# Tuning a minibinder against an ArpU family transcriptional regulator

Target sequence: MFFPEIDEKKTKANAKRKLREYPRWRRIAQDVDKQKITATYSFEPRQAHGAPSKPVERLAITRVDAESELEAIEQAVSNILEAERRKILYDKYLSNYKKSDKMIYAELCISESMYYDELEIALLAFAELYREGSLIVEKEASFYTVNE

Starting binder: DSDKEKEKRAEKIFRQLTRALDALEDALDDLSSGSSGSSGSSGSSDIYKRIRWLFRRIYRLFTAFLKTGASRSDFAELAEKFSRLIERFLKLRQ

Folding the sequences together gives this model.
Amino acid sequence: MFFPEIDEKKTKANAKRKLREYPRWRRIAQDVDKQKITATYSFEPRQAHGAPSKPVERLAITRVDAESELEAIEQAVSNILEAERRKILYDKYLSNYKKSDKMIYAELCISESMYYDELEIALLAFAELYREGSLIVEKEASFYTVNE
Amino acid sequence: DSDKEKEKRAEKIFRQLTRALDALEDALDDLSSGSSGSSGSSGSSDIYKRIRWLFRRIYRLFTAFLKTGASRSDFAELAEKFSRLIERFLKLRQ
Repeated sequence: MFFPEIDEKKTKANAKRKLREYPRWRRIAQDVDKQKITATYSFEPRQAHGAPSKPVERLAITRVDAESELEAIEQAVSNILEAERRKILYDKYLSNYKKSDKMIYAELCISESMYYDELEIALLAFAELYREGSLIVEKEASFYTVNE
Repeated sequence: DSDKEKEKRAEKIFRQLTRALDALEDALDDLSSGSSGSSGSSGSSDIYKRIRWLFRRIYRLFTAFLKTGASRSDFAELAEKFSRLIERFLKLRQ
């Protein structure tokens, strides 16, 4: 059985980019909740057959998208088999409190070298799990390289 | 403590393997029914990419189970199912 190789460098880059989005999605979900509370006083229905206003409809769609991304990221991290690797990704990317790499490996009582090895493995595991491997980049087969 | 964590990890692997094997079976059903060739965009390319992802994931999960050192007979049933799905996939490619 023949499978293309995984481009680990590009796959890890995709994982990092997605994980860096997590605080942004969390902030969007919080901001939508604040806007929804304020908009409740502004959007009380006054018509029998009024469609929701565009701001209310946009808030609902934006919140669903942000919550969907939060859940996808959290599910992927939670499904990583190794507790230490889950903790590394949580502390580095998901936590509300900024932690440097040094703080993380000091708290785990592992060497700097071991920490970066574990972090790279954790990033690849995340890429495999997030939305059924959507972040995985396969190396192209030589079939498409005729212009060399 | 260590044994409790090994068993907890083995149980997590079992659940993920079961889901992945079910997903692989569903993907093979879609491939054999021809719906992948008539529905959506280039369905045959996408379905083979999904099947490759499932094969890689299932292989890694079995490898991870072996690393736990746990002894569980229910994994033998999953391995047998995986063998049957491999044979089925190879026949569909003929």

The target is an ArpU family transcriptional regulator, or one domain of it. Helix 1 of the 94-residue binder meets the target's S78–E82 stretch. Helix 2 spans the target's N-terminal loop (M1, F3, P4, I6) and its acidic E128, E132 and E138, while helix 3 reaches target M1.

All structures and binding outcomes here are computed, not measured. Below, residues belong to the binder unless assigned to the target.

## Mutant 1

Problem: Would K12→N, Q16→E, F55→V and R57→W together mature affinity?

Solution: No, predicted affinity erodes sharply, and no reliable pose emerges. Originally, K12 and Q16 hydrogen-bond to the target backbone at S78–I80, F55 rests on target M1 and F3, and R57 lies against target E128. Shorter side chains at 12 and 55 may fall short of their partners, but no replacement is tested alone.

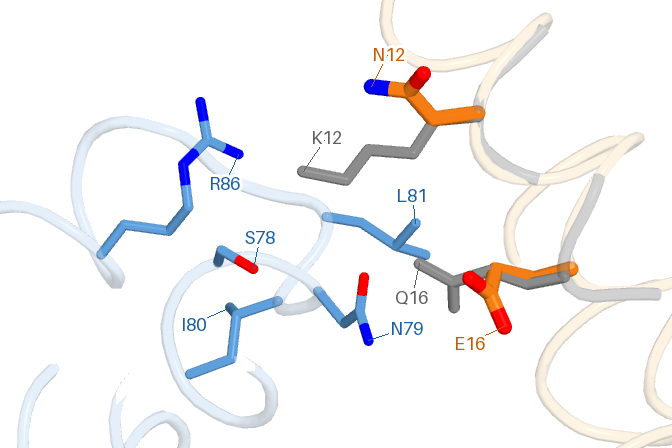
K12→N and Q16→E, overlaid on the earlier pose near target S78–L81 and R86, with old side chains gray, new ones orange and target residues blue. Here and below, any dashes link polar atoms that lie close in one sampled model; the discussion ignores those that don't recur across predictions.

## Mutant 2

Problem: With K49→P, R50→I, R57→K and A64→K, would the binder hold on more firmly?

Solution: No, far less firmly in the prediction, which cannot place it with confidence. Isoleucine cannot keep R50's salt bridge to target E132. K49 has no steady contact, but proline there could distort helix 2. The replacements beside target E128 (57) and L81 (64) may also contribute.

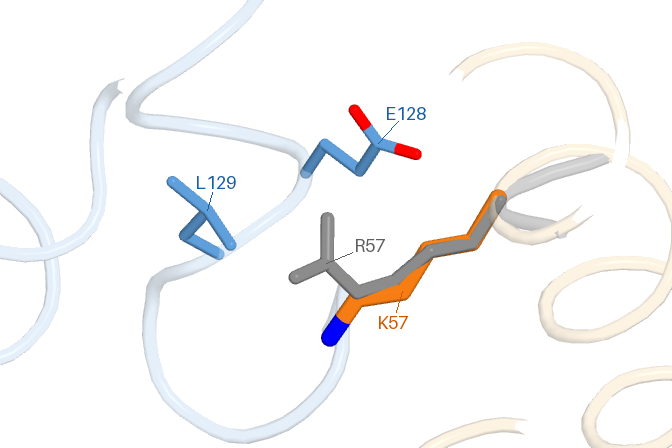
R57→K, overlaid on the earlier pose beside target E128 and L129.

## Mutant 3

Problem: How would binding shift with K12→E, R52→G, R60→Y and I86→F?

Solution: It is predicted to weaken greatly, leaving the pose uncertain. R52 lies against target F3 and P4 and pairs with target E138, none of which glycine's missing side chain can do. K12's hydrogen bonds are also at risk. These seem likelier causes than changing R60 and I86, which only graze the target.

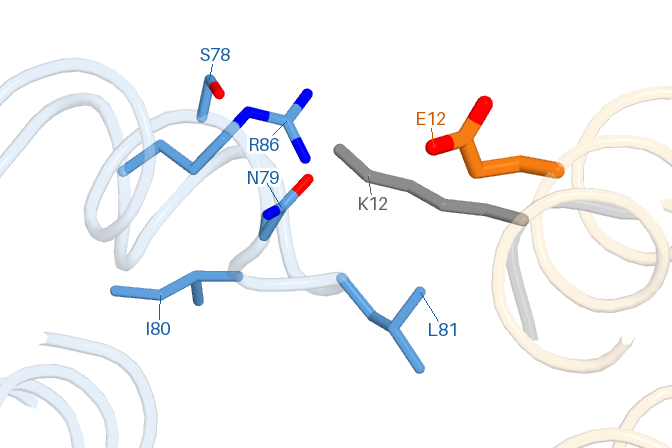
K12→E near target S78–L81 and R86.

## Mutant 4

Problem: Are E25→D and R56→Y expected to enhance or reduce affinity?

Solution: They are expected to reduce it greatly, with no dependable pose. E25 has no steady contact, whereas R56 hydrogen-bonds to the target's P4 backbone, touches its I6 and forms a salt bridge with its E138. Neutral tyrosine cannot supply that charge, making R56→Y the likelier cause.

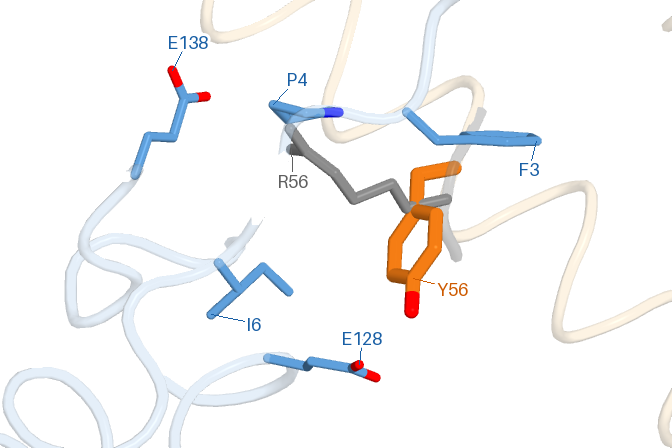
R56→Y among target F3, P4, I6, E128 and E138.

## Mutant 5

Problem: Would K12→R with L90→K count as affinity-maturing?

Solution: No, predicted affinity erodes. R12 keeps the hydrogen bond to target S78 but loses the contacts with target I80 and N79. K90 gives up leucine's light touch on target M1, while L61 gains contact with target L81. Either replacement could account for the decline.

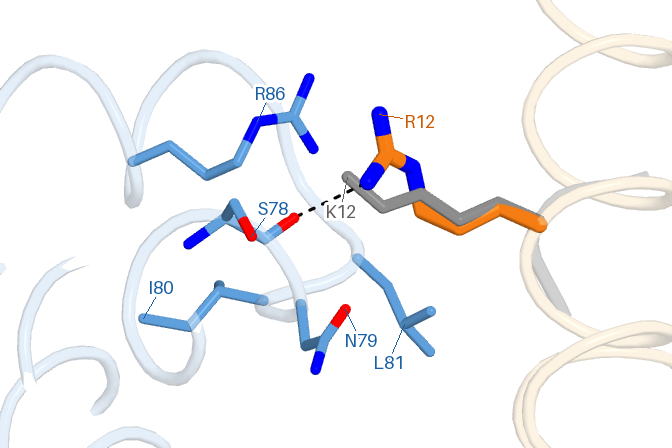
K12→R beside target S78–L81 and R86.

## Mutant 6

Problem: Would K12→R and R50→K give a firmer hold?

Solution: No, the modelled hold is about as firm as before, so the starting design remains the running best. R12 hydrogen-bonds to target S78 and I80, and K50 preserves the salt bridge to target E132. Both positions seem to accept either positive residue, which casts suspicion on L90→K in mutant 5.

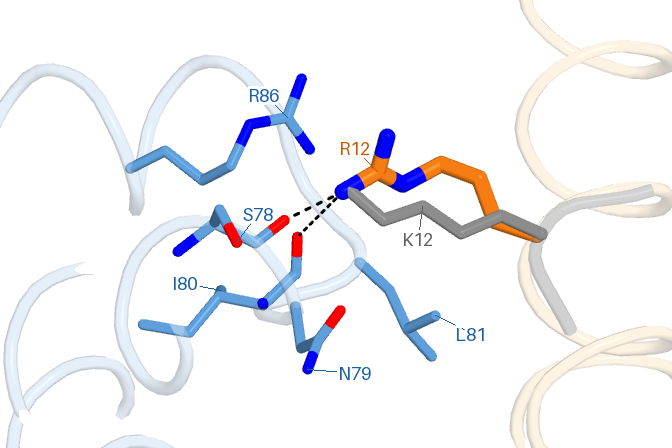
K12→R with target S78–L81 and R86.

## Mutant 7

Problem: How would binding respond to I13→Y and R50→S?

Solution: Predicted binding weakens greatly, and no convincing pose is found. I13 sits against target L81, where a tyrosine ring may be too bulky. Serine is short and uncharged, so it cannot replace R50's salt bridge to target E132. Either change could be responsible.

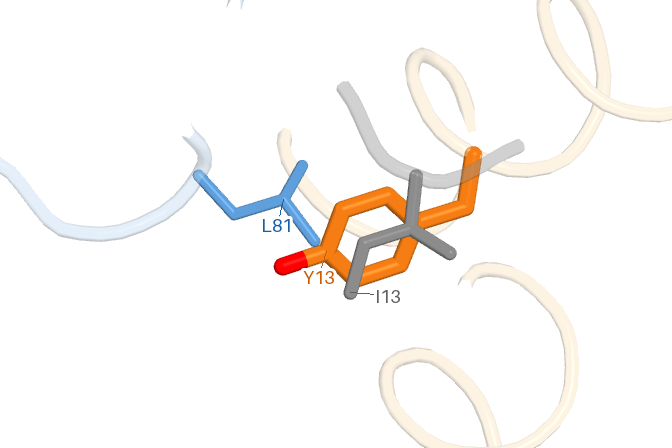
I13→Y beside target L81.

## Mutant 8

Problem: Should I13→T with R57→L enhance affinity or reduce it?

Solution: The pair is expected to enhance it, and both replacements enter the running best. T13 only brushes target L81, where isoleucine made fuller contact. L57 lies against target E128 as arginine did, and R60 now settles against that glutamate too. Leucine may leave R60 more room, though neither replacement can be credited separately.

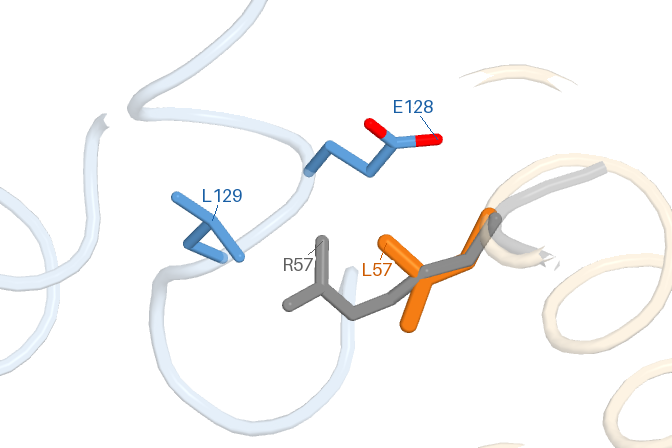
R57→L beside target E128 and L129.

## Mutant 9

Problem: Would T13→A, R50→K, Y59→N and E77→S mature affinity?

Solution: Yes, predicted affinity improves, and all four are carried forward. A13 restores close contact with target L81, perhaps because small, helix-favoring alanine lets helix 1 sit snugly. K50 keeps the salt bridge to target E132, while K12 loses its contact with target N79. Positions 59 and 77 have no steady contact before or after, so the interface does not reveal their role.

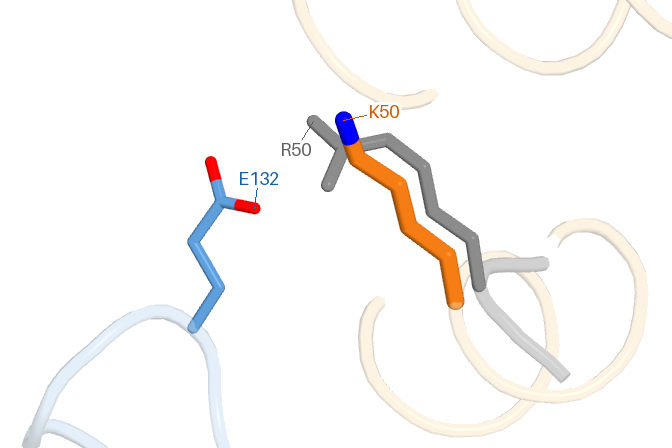
R50→K beside target E132.

## Mutant 10

Problem: With K12→E, A13→Y, L57→R and L90→M, would the binder grip more firmly?

Solution: No, the computed grip is far weaker and the pose unresolved. Glutamate cannot donate K12's hydrogen bond to target S78, and tyrosine may crowd target L81, echoing mutants 3 and 7. R57 has fitted beside target E128 before, and L90 now has no steady contact, so those positions are weaker suspects.

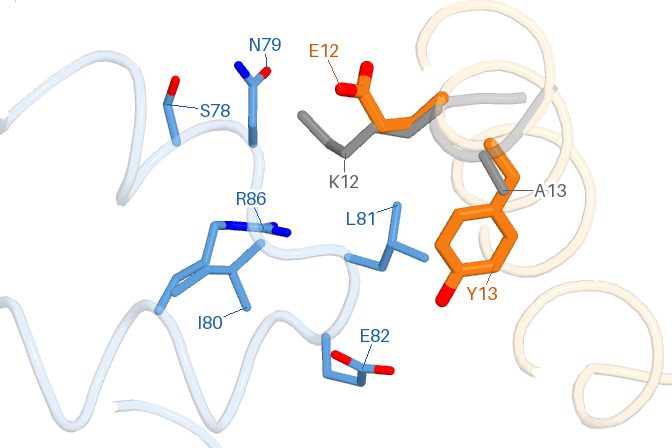
K12→E and A13→Y, overlaid on the earlier pose near target S78–E82 and R86.

## Mutant 11

Problem: How would binding shift under R9→H, Q16→I, K50→D and F89→Q?

Solution: It is predicted to weaken sharply, without a trustworthy pose. In the running best, these positions meet target L81/E82, N79, E132 and M1, respectively. Aspartate would face E132 with a like charge, isoleucine has no side-chain hydrogen-bond donor, and glutamine offers methionine less nonpolar surface. Any of these could matter.

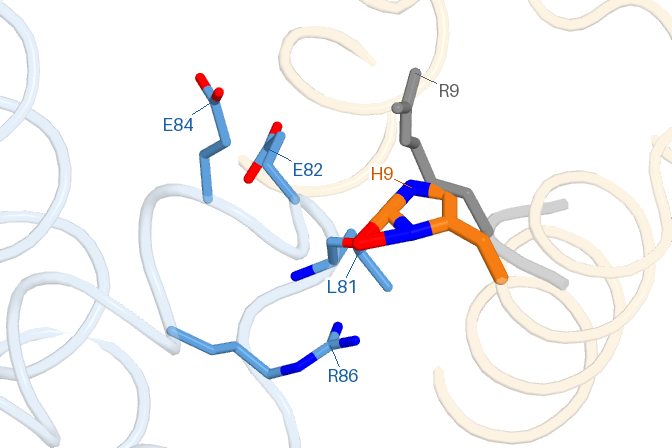
R9→H near target L81, E82, E84 and R86.

## Mutant 12

Problem: Are L61→E and F89→P likely to enhance or reduce affinity?

Solution: A large reduction is expected, and the binder adopts a different pose. L61's nonpolar contact with target L81 gives way to a salt bridge between E61 and target R85. P89 loses phenylalanine's contact with target M1 and may disrupt helix 3. The new charge pair apparently cannot compensate.

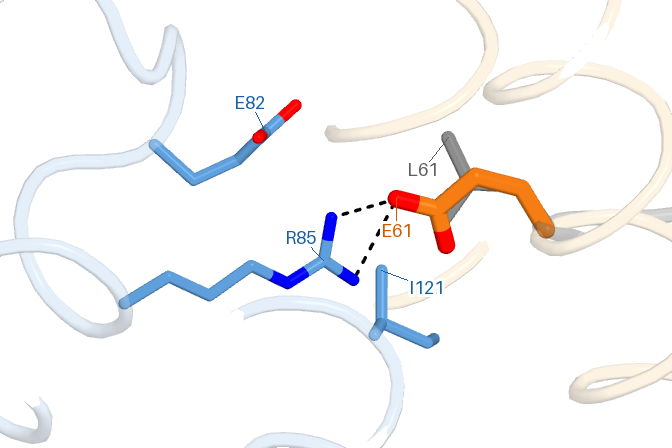
L61→E near target E82, R85 and I121, with the old binder laid onto the new pose.

## Mutant 13

Problem: Would K12→R and D46→A be an affinity-maturing pair?

Solution: No, predicted affinity stays flat, and neither is kept. Like lysine, R12 hydrogen-bonds to the target's S78, touches its L81 and sits near its positive R86. Position 46 makes no steady contact in either form.

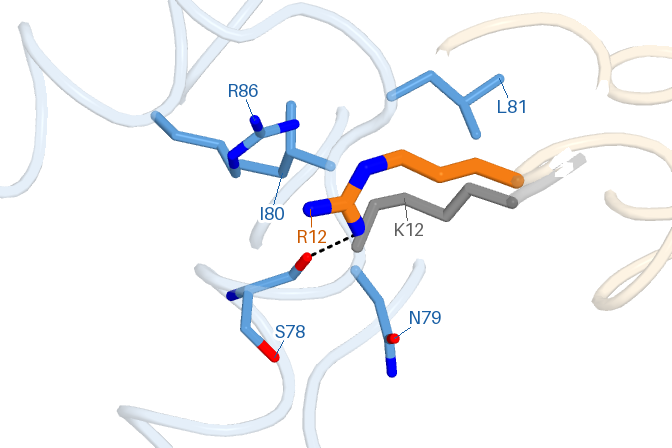
K12→R alongside target S78–L81 and R86.

## Mutant 14

Problem: Would K12→R, R56→Y, L57→R and R93→I tighten the hold?

Solution: No, the modelled hold is far looser. Y56 touches target F3 and E128 in place of arginine's links to target P4, I6 and E138. Position 57 shifts from target E128 to L129, and I93 only skims target M1. R12, W53 and I86 lose contact with target L81, G133 and M1, respectively. As in mutant 4, R56→Y is the leading suspect.

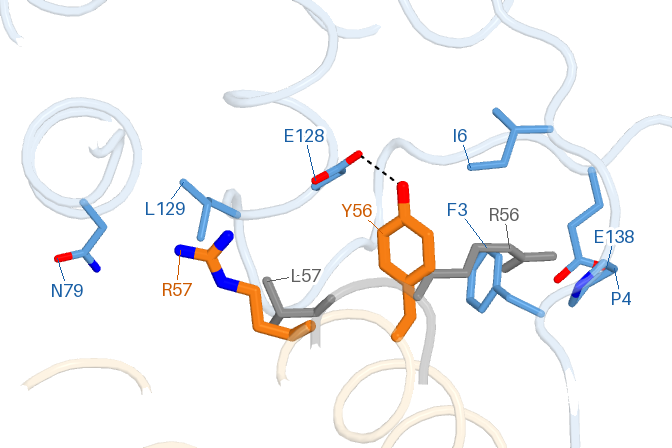
R56→Y and L57→R among target F3, P4, I6, E128, L129 and E138.

## Mutant 15

Problem: How would binding change with R9→I and L57→R?

Solution: It is predicted to stay about level, so the running best stands. I9 keeps the contacts with target L81 and E82, and R57 keeps that with target E128. E5 gains a hydrogen bond to the backbone of target A83, and K12 regains target N79. Neither R9's charge nor L57 seems essential, although opposing effects could cancel.

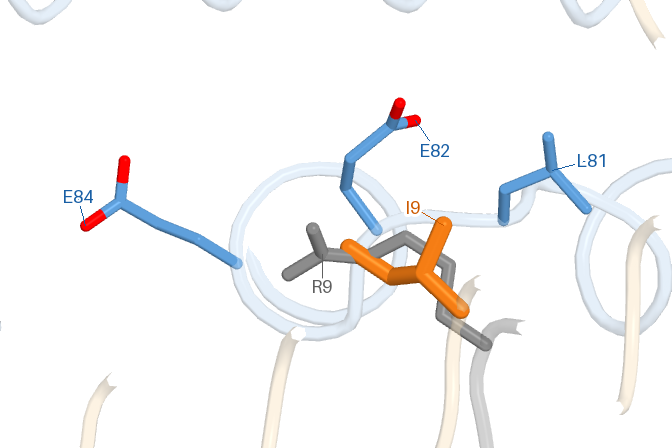
R9→I near target L81, E82 and E84.

## Mutant 16

Problem: Are R9→Q, F55→R, R60→K and L90→Y expected to raise or lower affinity?

Solution: They are expected to lower it greatly, leaving no clear pose. F55→R puts a charge where a ring covered the target's nonpolar M1 and F3, a plausible mismatch. R60's salt bridge to target E128 may suffer with the shorter lysine, and R9's contacts with target L81 and E82 could also change.

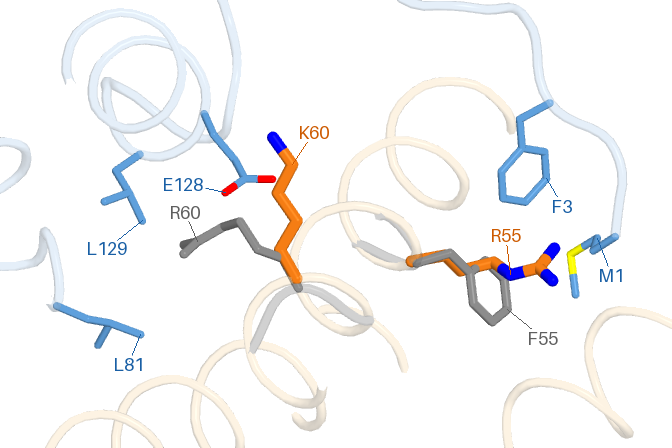
R60→K and F55→R, overlaid on the earlier pose near target M1, F3, L81, E128 and L129.

## Mutant 17

Problem: Would R19→Y, W53→M, F55→L and F89→E mature affinity?

Solution: No, predicted affinity falls steeply, and the binder's placement is uncertain. R19 only grazes target N79, but the other replacements remove three interface rings. W53 hydrogen-bonds to the target's E128 backbone, which methionine's side chain cannot do, and covers its E132 and G133. Both phenylalanines rest on target M1. Their separate contributions are unknown.

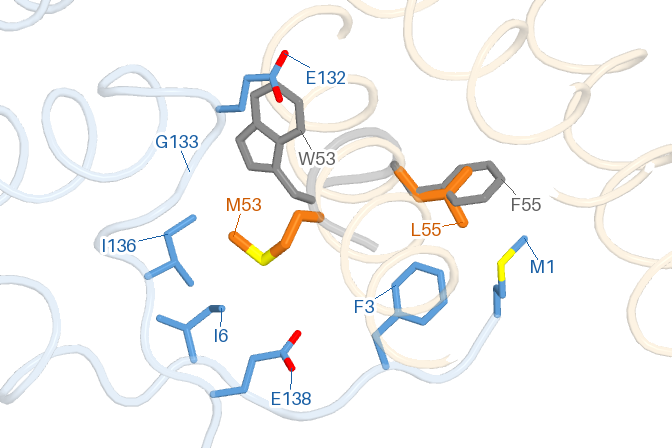
W53→M and F55→L, overlaid on the earlier pose near target M1, F3, I6, E132, G133, I136 and E138.

## What the target wants

The best design overall is mutant 9: DSDKEKEKRAEKAFRQLTRALDALEDALDDLSSGSSGSSGSSGSSDIYKKIRWLFRLINRLFTAFLKTGASRSDFASLAEKFSRLIERFLKLRQ

It differs from the start by I13→A, R50→K, R57→L, Y59→N and E77→S. Its predicted binding is far better, and its interface is modelled with confidence.

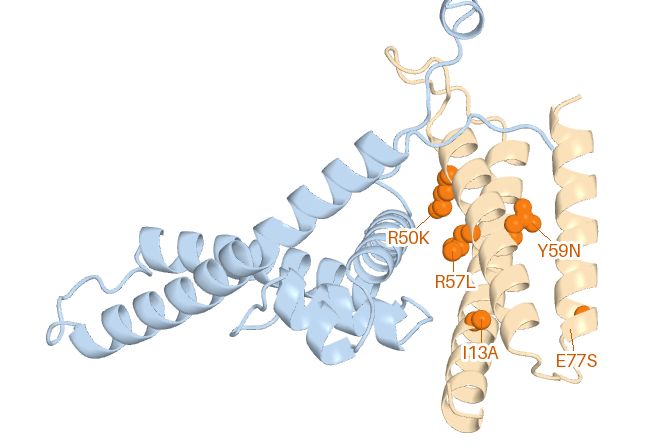
The final complex, with the target pale blue, the binder pale orange and side chains that differ from the start as orange spheres.

Along helix 2, the predictions favor positive side chains facing the target's glutamates: lysine or arginine at 50 for E132, arginines at 52 and 56 for E138, and arginine at 60 for E128. Position 57 accepts leucine or arginine. They also favor keeping W53 over target E132 and G133, F55 and F89 on the target's nonpolar N-terminus, and L61 against target L81.

On helix 1, they favor hydrogen-bond donors for the target backbone, namely lysine or arginine at 12 and glutamine at 16, along with a small residue such as alanine at 13.

The predictions disfavor mutants with tyrosine at 13 or 56, acidic residues at 12, 50 or 61, prolines within helices, or charged and polar replacements facing target M1 and F3. Because every mutant combines replacements, each of these single-position preferences remains an inference.